# Mutational analysis of a minibinder against ArsR

The target is the DNA-binding transcriptional repressor ArsR from Alphaproteobacteria.

Target sequence: MDMKDALSAFGALSQKTRLEVFRLLIRAGDAGMTAGEIGEALDVRQNTMSANLAVLLQSGLVRNEREGRSIRYFADLDGISELLTFLMADCCGGHPELCAQVIETIACGETC

Starting binder sequence: DDDDDDIEEFAAATIDTFFDAIEIIAKRNGLDPEKVKKKVKKLEPYLFDFLLELFKELKKEKQ

Every structure and effect described here is a prediction, and none rests on measurement.

## 1. Binder positions 21, 43, 54, 61

The first design mutates alanine 21 to proline, leucine 43 to valine, leucine 54 to asparagine and glutamate 61 to aspartate. Ala21 rests on target Ile26, Leu43 on target Leu98 and Cys99, and Leu54 on target Leu7 and Phe10; Glu61 has no stable partner.

The predicted effect is negative, so the starting sequence remains the working design. The mutant cannot be placed reliably on the target. Proline may disrupt the first helix, and asparagine probably suits a hydrophobic patch poorly.

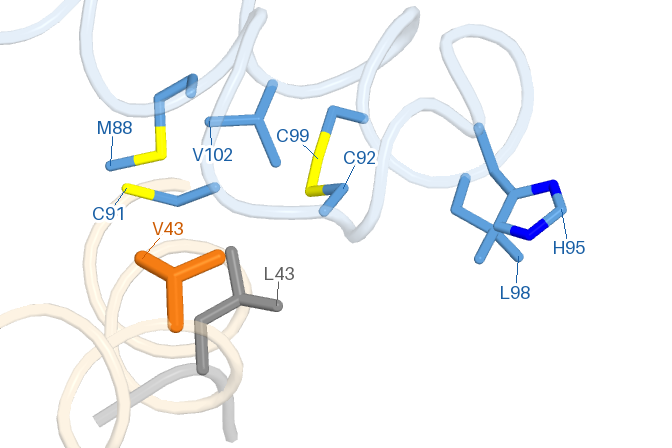
Leucine 43 (gray) to valine (orange), with target residues including Leu98, Cys99 and Val102 in blue. Throughout, dashed lines are the polar contacts of just the one model drawn; a bond that most other predictions lack is treated as absent in the text.

## 2. Binder positions 17, 40, 49

This design changes threonine 17 to isoleucine, valine 40 to alanine and aspartate 49 to asparagine. Thr17 lies against target Leu19, Phe22 and Arg23, and Val40 against target Val102; Asp49 makes no lasting contact.

The calculation shows no clear preference, and nothing is kept. Ile17 retains threonine's partners, while Ala40 hardly reaches target Val102. A hydrophobic gain and loss may cancel, or both may be unimportant.

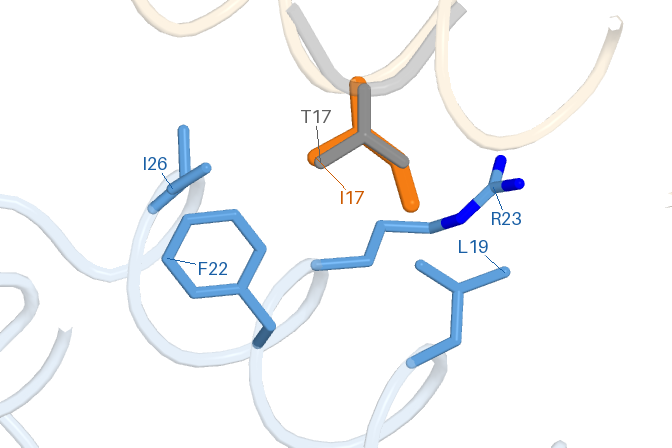
Threonine 17 to isoleucine, beside target Leu19, Phe22 and Arg23.

## 3. Binder positions 13, 17, 24

Threonine 17 to isoleucine returns, with alanine 13 to glutamate and isoleucine 24 to leucine. Ala13 grazes target Leu19, which Thr17 also contacts, and Ile24 meets target Ile26 and Leu77.

The combination is favored by the calculation and becomes the working design. Glu13 now lies against target Leu19, positions 17 and 24 keep their partners, and binder Ile25 gains target Leu77. Fuller coverage of this largely nonpolar surface plausibly helps, although no mutation is isolated.

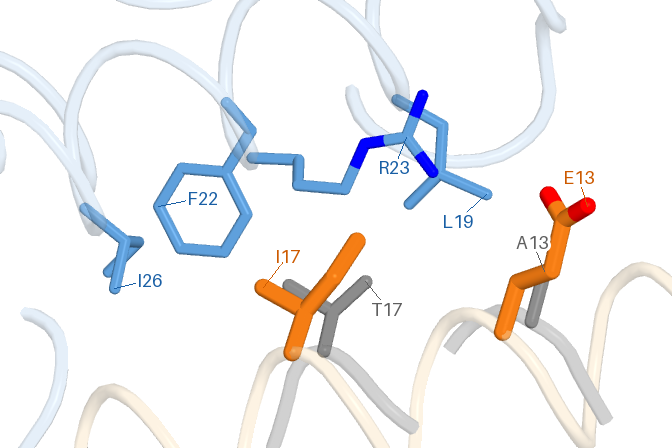
Threonine 17 to isoleucine and alanine 13 to glutamate, near target Leu19, Phe22 and Arg23.

## 4. Binder positions 50, 51

The mutations are phenylalanine 50 to arginine and leucine 51 to isoleucine. Phe50 contacts target Leu87 and Cys91, and Leu51 contacts target Phe10.

Their predicted effect is positive, and both are carried forward. Binder Arg50 and Tyr46 each hydrogen-bond to the backbone of target Leu87, while Ile51 stays on target Phe10. A long polar side chain may suit this accessible backbone better than a ring, or isoleucine may simply fit better.

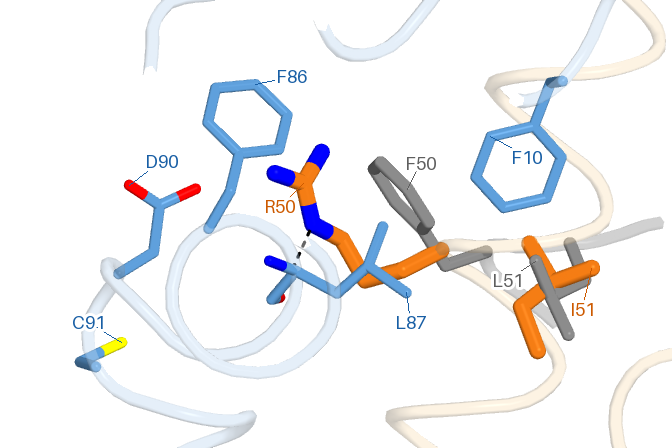
Phenylalanine 50 to arginine and leucine 51 to isoleucine, with target Phe10, Leu87 and Cys91.

## 5. Binder positions 18, 25, 46, 50

This design combines phenylalanine 18 to tryptophan, isoleucine 25 to valine, tyrosine 46 to leucine and arginine 50 to glutamine. Phe18 sits among target Phe10, Leu13, Phe22, Leu83 and Leu84. Ile25 touches target Leu77, Ser81 and Ile106, while Tyr46 and Arg50 bond to target Leu87.

The calculation strongly disfavors the set, which is discarded. Val25 keeps only target Leu77, and both backbone hydrogen bonds disappear. Trp18 adds target Ile80 but may crowd its pocket, so the penalty could have several sources.

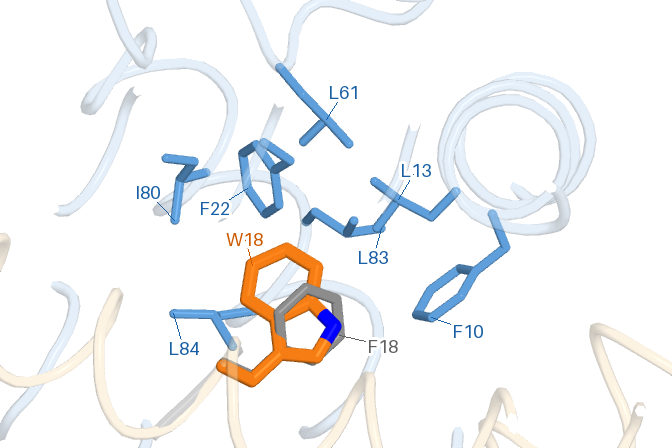
Phenylalanine 18 to tryptophan, among target Phe10, Phe22, Ile80 and Leu84.

## 6. Binder positions 28, 58

Arginine 28 to asparagine is paired with leucine 58 to serine. Arg28 touches target Leu77 and forms a salt bridge with target Asp78; Leu58 covers target Leu7, Phe10 and Gly11.

The predicted effect is neutral, leaving the working design unchanged. Asn28 loses the salt bridge, and Ser58 keeps only target Phe10. The lost contacts may be peripheral enough to contribute little.

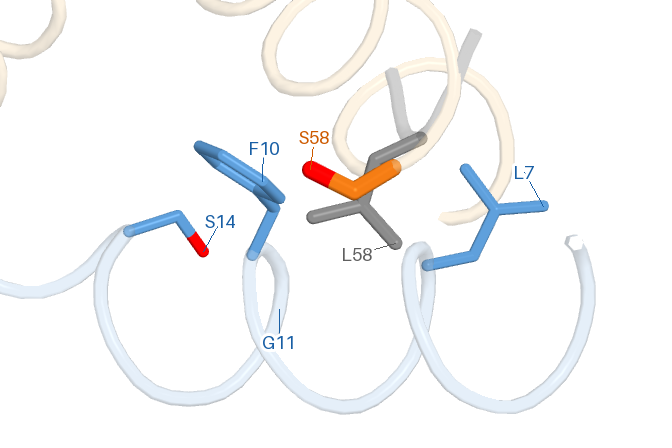
Leucine 58 to serine, facing target Leu7, Phe10 and Gly11.

## 7. Binder positions 43, 46

Next come leucine 43 to valine and tyrosine 46 to serine. Leu43 contacts target Cys92, His95, Leu98, Cys99 and Val102. Tyr46 lies over target Cys92 and Gly93, besides bonding to Leu87.

The pair is neither favored nor disfavored, and is not adopted. Val43 retains target Leu98 and Cys99, and Ser46 hydrogen-bonds to the backbone of target Cys91. New packing against target Met88 by binder Val40 and Leu47 may compensate for the smaller side chains.

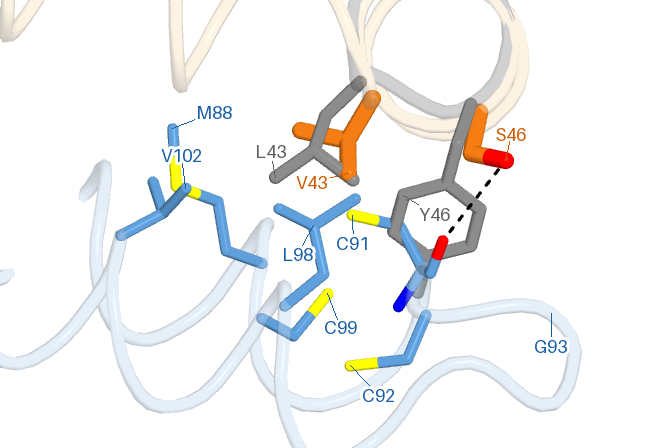
Leucine 43 to valine and tyrosine 46 to serine, near target Cys91, Leu98 and Cys99.

## 8. Binder positions 39, 40, 50, 57

This design mutates lysine 39 to isoleucine, valine 40 to alanine, arginine 50 to lysine and glutamate 57 to isoleucine. Lys39 skims target Leu98, Gln101 and Val102; the others contact target Val102, Leu87 and Leu7, respectively.

The prediction hardly moves, and the working design stands. Lys50 lacks arginine's hydrogen bond, whereas Ile39 settles against target Leu98 and Gln101. Ala40 and Ile57 keep the existing partners. Either the bond matters little or added packing offsets its loss.

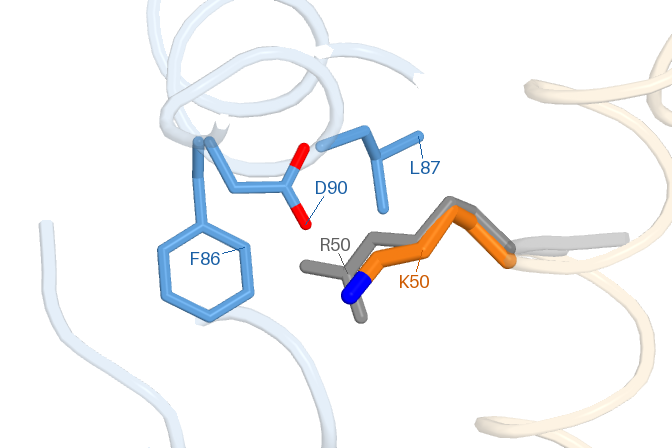
Arginine 50 to lysine, beside target Phe86, Leu87 and Asp90.

## 9. Binder positions 46, 60

Tyrosine 46 to alanine accompanies lysine 60 to arginine. Tyr46 engages target Leu87, Cys92 and Gly93, while Lys60 has no regular partner.

Again the predicted effect is neutral, and neither mutation is retained. Ala46 touches target Cys91, and Arg60 remains unengaged. The bonds from binder positions 46 and 50 to target Leu87 both vanish, suggesting that they and the tyrosine ring are dispensable.

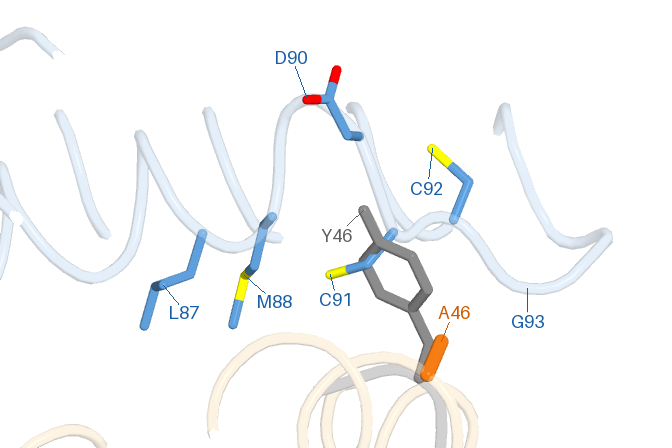
Tyrosine 46 to alanine, with target Leu87, Cys91, Cys92 and Gly93.

## 10. Binder positions 46, 55

Here the mutations are tyrosine 46 to asparagine and phenylalanine 55 to glutamine. Tyr46 borders the target's Cys92–Gly93 loop, and Phe55 covers target Phe10, Leu13 and Ser14.

The design is disfavored by the calculation and dropped. Asn46 hydrogen-bonds to the backbone of target Cys91, and Gln55 to target Ser14, but glutamine leaves target Phe10 and Leu13. Since position 46 tolerates serine and alanine, lost aromatic packing at 55 is the likelier cause.

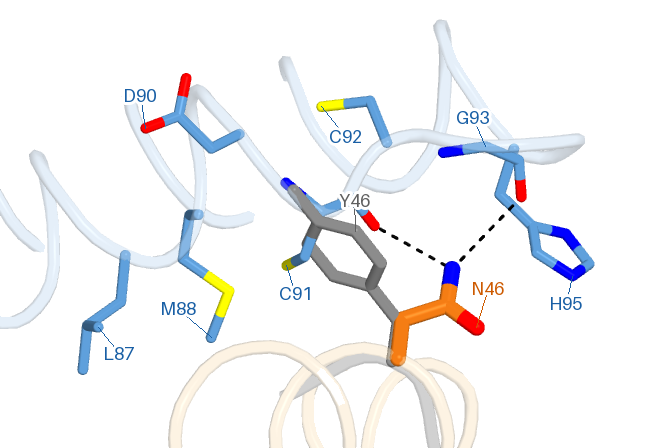
Tyrosine 46 to asparagine, near target Leu87, Cys91 and Gly93.

## 11. Binder positions 39, 46

Lysine 39 to glutamine joins tyrosine 46 to phenylalanine. Lys39 brushes target Leu98, Gln101 and Val102; Tyr46 bonds to target Leu87 and covers the nearby loop.

The calculation is indifferent, so the working design is unaltered. Gln39 makes only glancing contacts. Phe46 stays on target Cys92 and Gly93 without the hydrogen bond, again implying that the hydroxyl adds little.

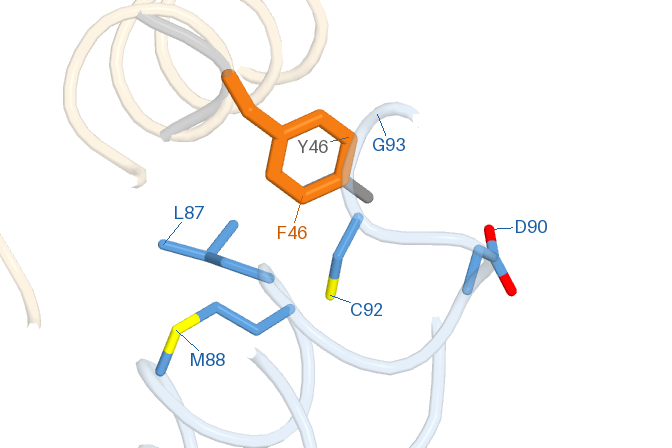
Tyrosine 46 to phenylalanine, beside target Leu87, Cys92 and Gly93.

## 12. Binder positions 22, 55

This design changes isoleucine 22 to glutamate and phenylalanine 55 to leucine. Ile22 rests on target Leu84, and Phe55 on target Phe10, Leu13 and Ser14.

The predicted effect is negative, and both are set aside. Glu22 still adjoins target Leu84, probably placing a charge in nonpolar surroundings. Leu55 reaches only target Phe10, so reduced coverage may also contribute.

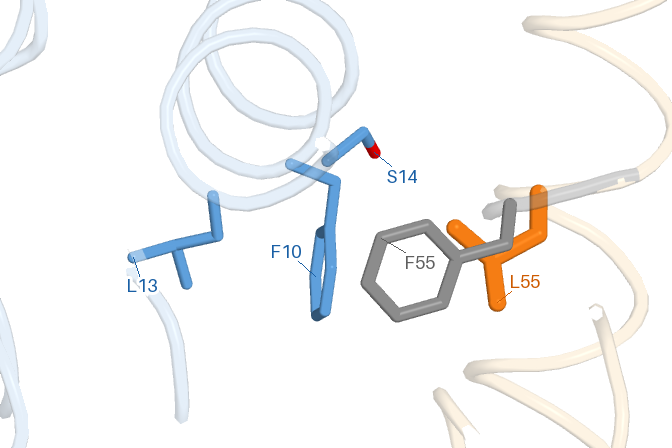
Phenylalanine 55 to leucine, facing target Phe10, Leu13 and Ser14.

## 13. Binder positions 10, 54, 56, 57

The binder mutations are phenylalanine 10 to leucine, leucine 54 to phenylalanine, lysine 56 to arginine and glutamate 57 to isoleucine. Binder Phe10 touches target Ser14, Gln15, Lys16 and Leu19. Leu54 meets target Ala6, Leu7, Phe10 and Leu87, Glu57 meets target Leu7, and Lys56 lacks a consistent partner.

The calculation favors this set, making it the working design. Phe54 keeps leucine's partners and adds target Met3 and Phe86. Leu10 retains only target Ser14, Ile57 stays on target Leu7, and Arg56 remains free. Better filling of the hydrophobic patch by Phe54 is plausible, though not tested alone.

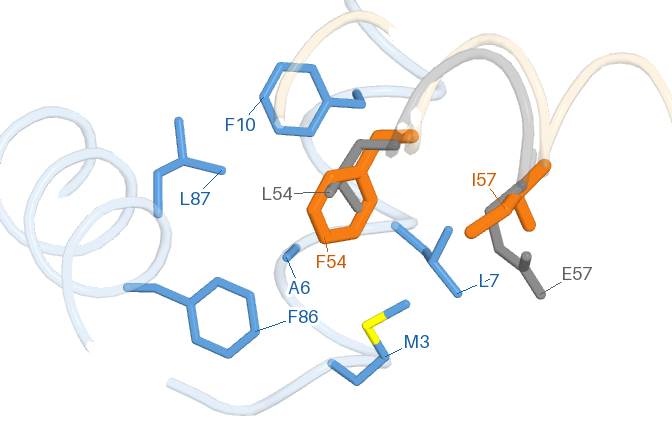
Leucine 54 to phenylalanine and glutamate 57 to isoleucine, with target Met3, Leu7 and Phe86.

## 14. Binder positions 31, 47

Leucine 31 to valine is combined with leucine 47 to tyrosine. Leu31, in the binder's loop, contacts target Thr105; Leu47 contacts target Leu87 and Met88.

With a negative predicted effect, the pair is not kept. Val31 stays on target Thr105 and Tyr47 adds target Leu84, but binder Ala21 and Leu43 lose target Ile80 and Val102, respectively. The bulky, polar-tipped ring may disturb the surrounding packing.

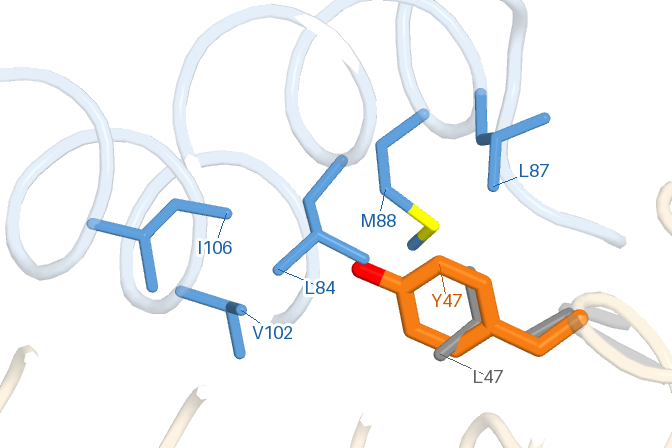
Leucine 47 to tyrosine, among target Leu84, Leu87 and Met88.

## 15. Binder positions 31, 39

This design mutates leucine 31 to histidine and lysine 39 to glutamate. Leu31 lies on target Thr105, while Lys39 only grazes target Leu98, Gln101 and Val102.

The predicted effect is positive, and both enter the working design. His31 keeps target Thr105, and Glu39 settles on target Leu98. Binder Ile25 gains target Ile80, and binder Asn29 hydrogen-bonds to the backbone of target Ala107. The benefit may therefore be indirect, through better seating of the loop region.

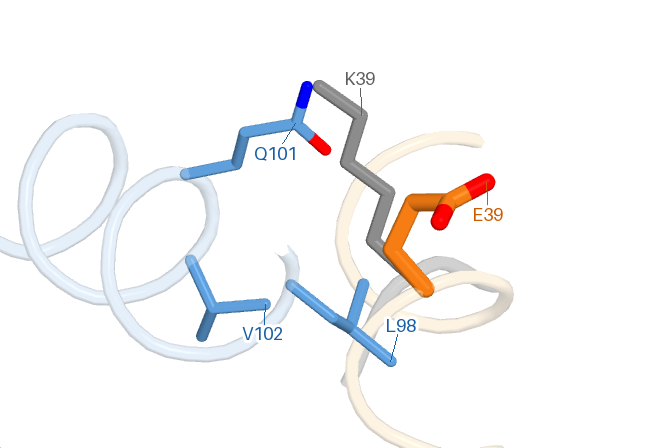
Lysine 39 to glutamate, near target Leu98, Gln101 and Val102.

## 16. Binder positions 20, 47, 54, 57

The mutations are aspartate 20 to glutamate, leucine 47 to alanine, phenylalanine 54 to tyrosine and isoleucine 57 to valine. Asp20 skims target Ile26 and Arg27, Leu47 touches target Met88, Phe54 fills the patch around target Phe10, and Ile57 meets target Leu7.

The calculation disfavors the design, which is dropped. Glu20 forms a salt bridge with target Arg27, and Tyr54 a hydrogen bond with target Asp90. However, Ala47 trades target Met88 for Leu87, Val57 scarcely reaches target Leu7, and binder Ala21 loses target Ile26 and Ile80. The polar gains apparently cannot repay the lost packing.

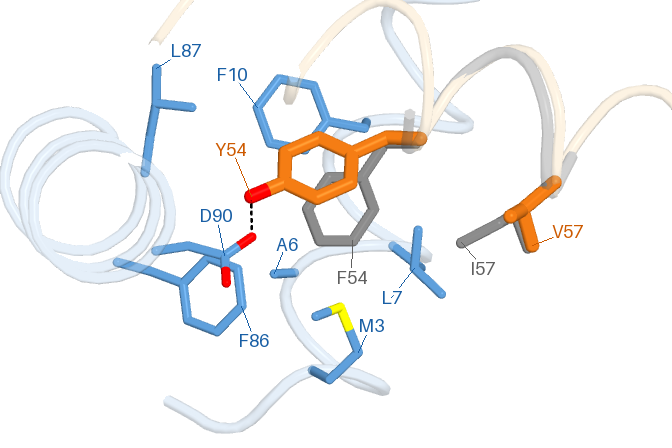
Phenylalanine 54 to tyrosine and isoleucine 57 to valine, with target Leu7, Phe10 and Asp90.

## 17. Binder positions 25, 26, 42, 51

This design combines isoleucine 25 to histidine, alanine 26 to valine, lysine 42 to phenylalanine and isoleucine 51 to threonine. Ile25 sits among target Leu77, Ile80, Ser81 and Ile106. Ala26 brushes target Thr105, Lys42 contacts target Leu98, and Ile51 contacts target Phe10.

The predicted effect is strongly negative, and nothing is retained. His25 bonds to the backbone of target Ile106 but packs only against Leu77. Val26 and Phe42 make little or no contact, and salt bridges to target Lys16 and Asp78 disappear. Placing polar His25 and Thr51 against hydrophobic surfaces is a likely cost.

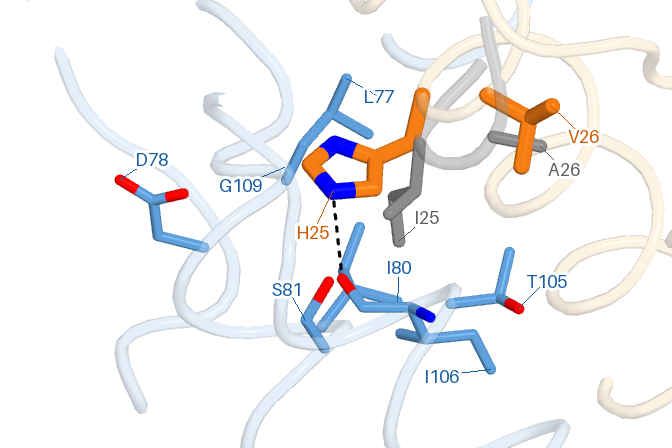
Isoleucine 25 to histidine and alanine 26 to valine, near target Leu77, Thr105 and Ile106.

## 18. Binder positions 25, 51

Isoleucine 25 to leucine is paired with isoleucine 51 to phenylalanine. Ile25 contacts target Leu77, Ile80, Ser81 and Ile106, and Ile51 contacts target Phe10.

The pair is disfavored by the calculation and discarded. Leu25 loses target Ile80. Phe51 adds target Leu87, while binder Phe18 loses target Phe10, perhaps displaced by the new ring. Shape appears to matter even when hydrophobic character is preserved.

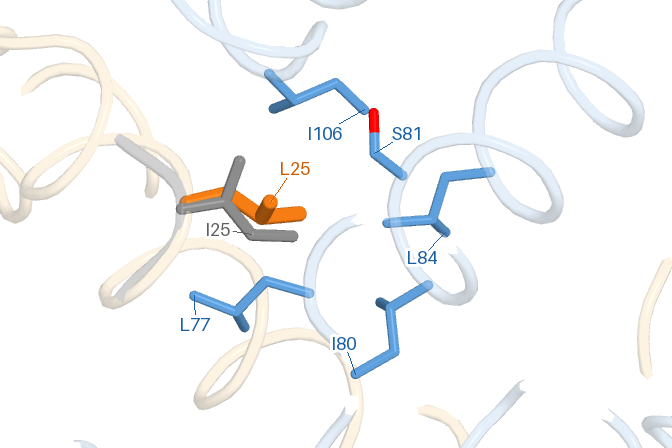
Isoleucine 25 to leucine, among target Leu77, Ile80, Ser81 and Ile106.

## What the predictions favor

Design 15 is the best overall, combining the mutations of designs 3, 4, 13 and 15. The calculation strongly favors it over the start and models its interface with confidence.

Final binder sequence: DDDDDDIEELAAETIDIFFDAIELIAKRNGHDPEKVKKEVKKLEPYLFDRILEFFRILKKEKQ

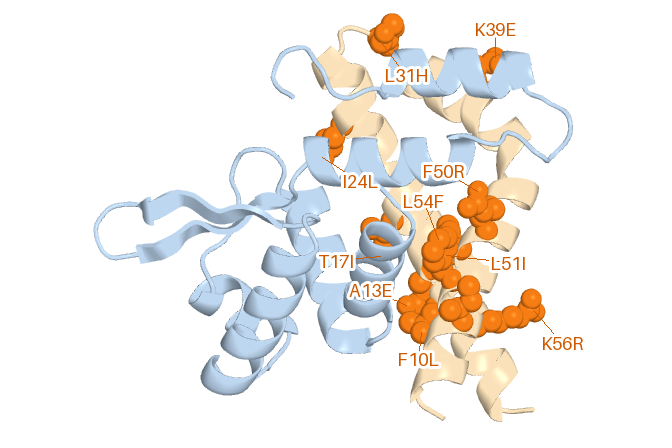
The final complex, with the target pale blue, the binder pale orange and mutated side chains as orange spheres.

The predictions favor closely fitted hydrophobic side chains on both binder helices. On the first, Phe18 occupies the pocket around target Phe22 and Leu84, flanked by Ile17, Ala21, Ile22 and Leu24, while Ile25 spans target Leu77 and Ile106. On the second, Leu47 meets target Met88, and Ile51, Phe54 and Phe55 surround target Phe10. Polar residues suit the margins, including binder Glu13, Asn29, His31, Glu39 and Arg50, and positions 28, 43, 46 and 58 tolerate smaller side chains.

Because mutations come in groups, individual preferences remain inferences. The predictions argue against proline at binder position 21, charge at 22, replacing Ile25, Leu47 or Phe55, and added bulk at 18 or 51. They generally favor preserving nonpolar packing over exchanging it for hydrogen bonds or salt bridges.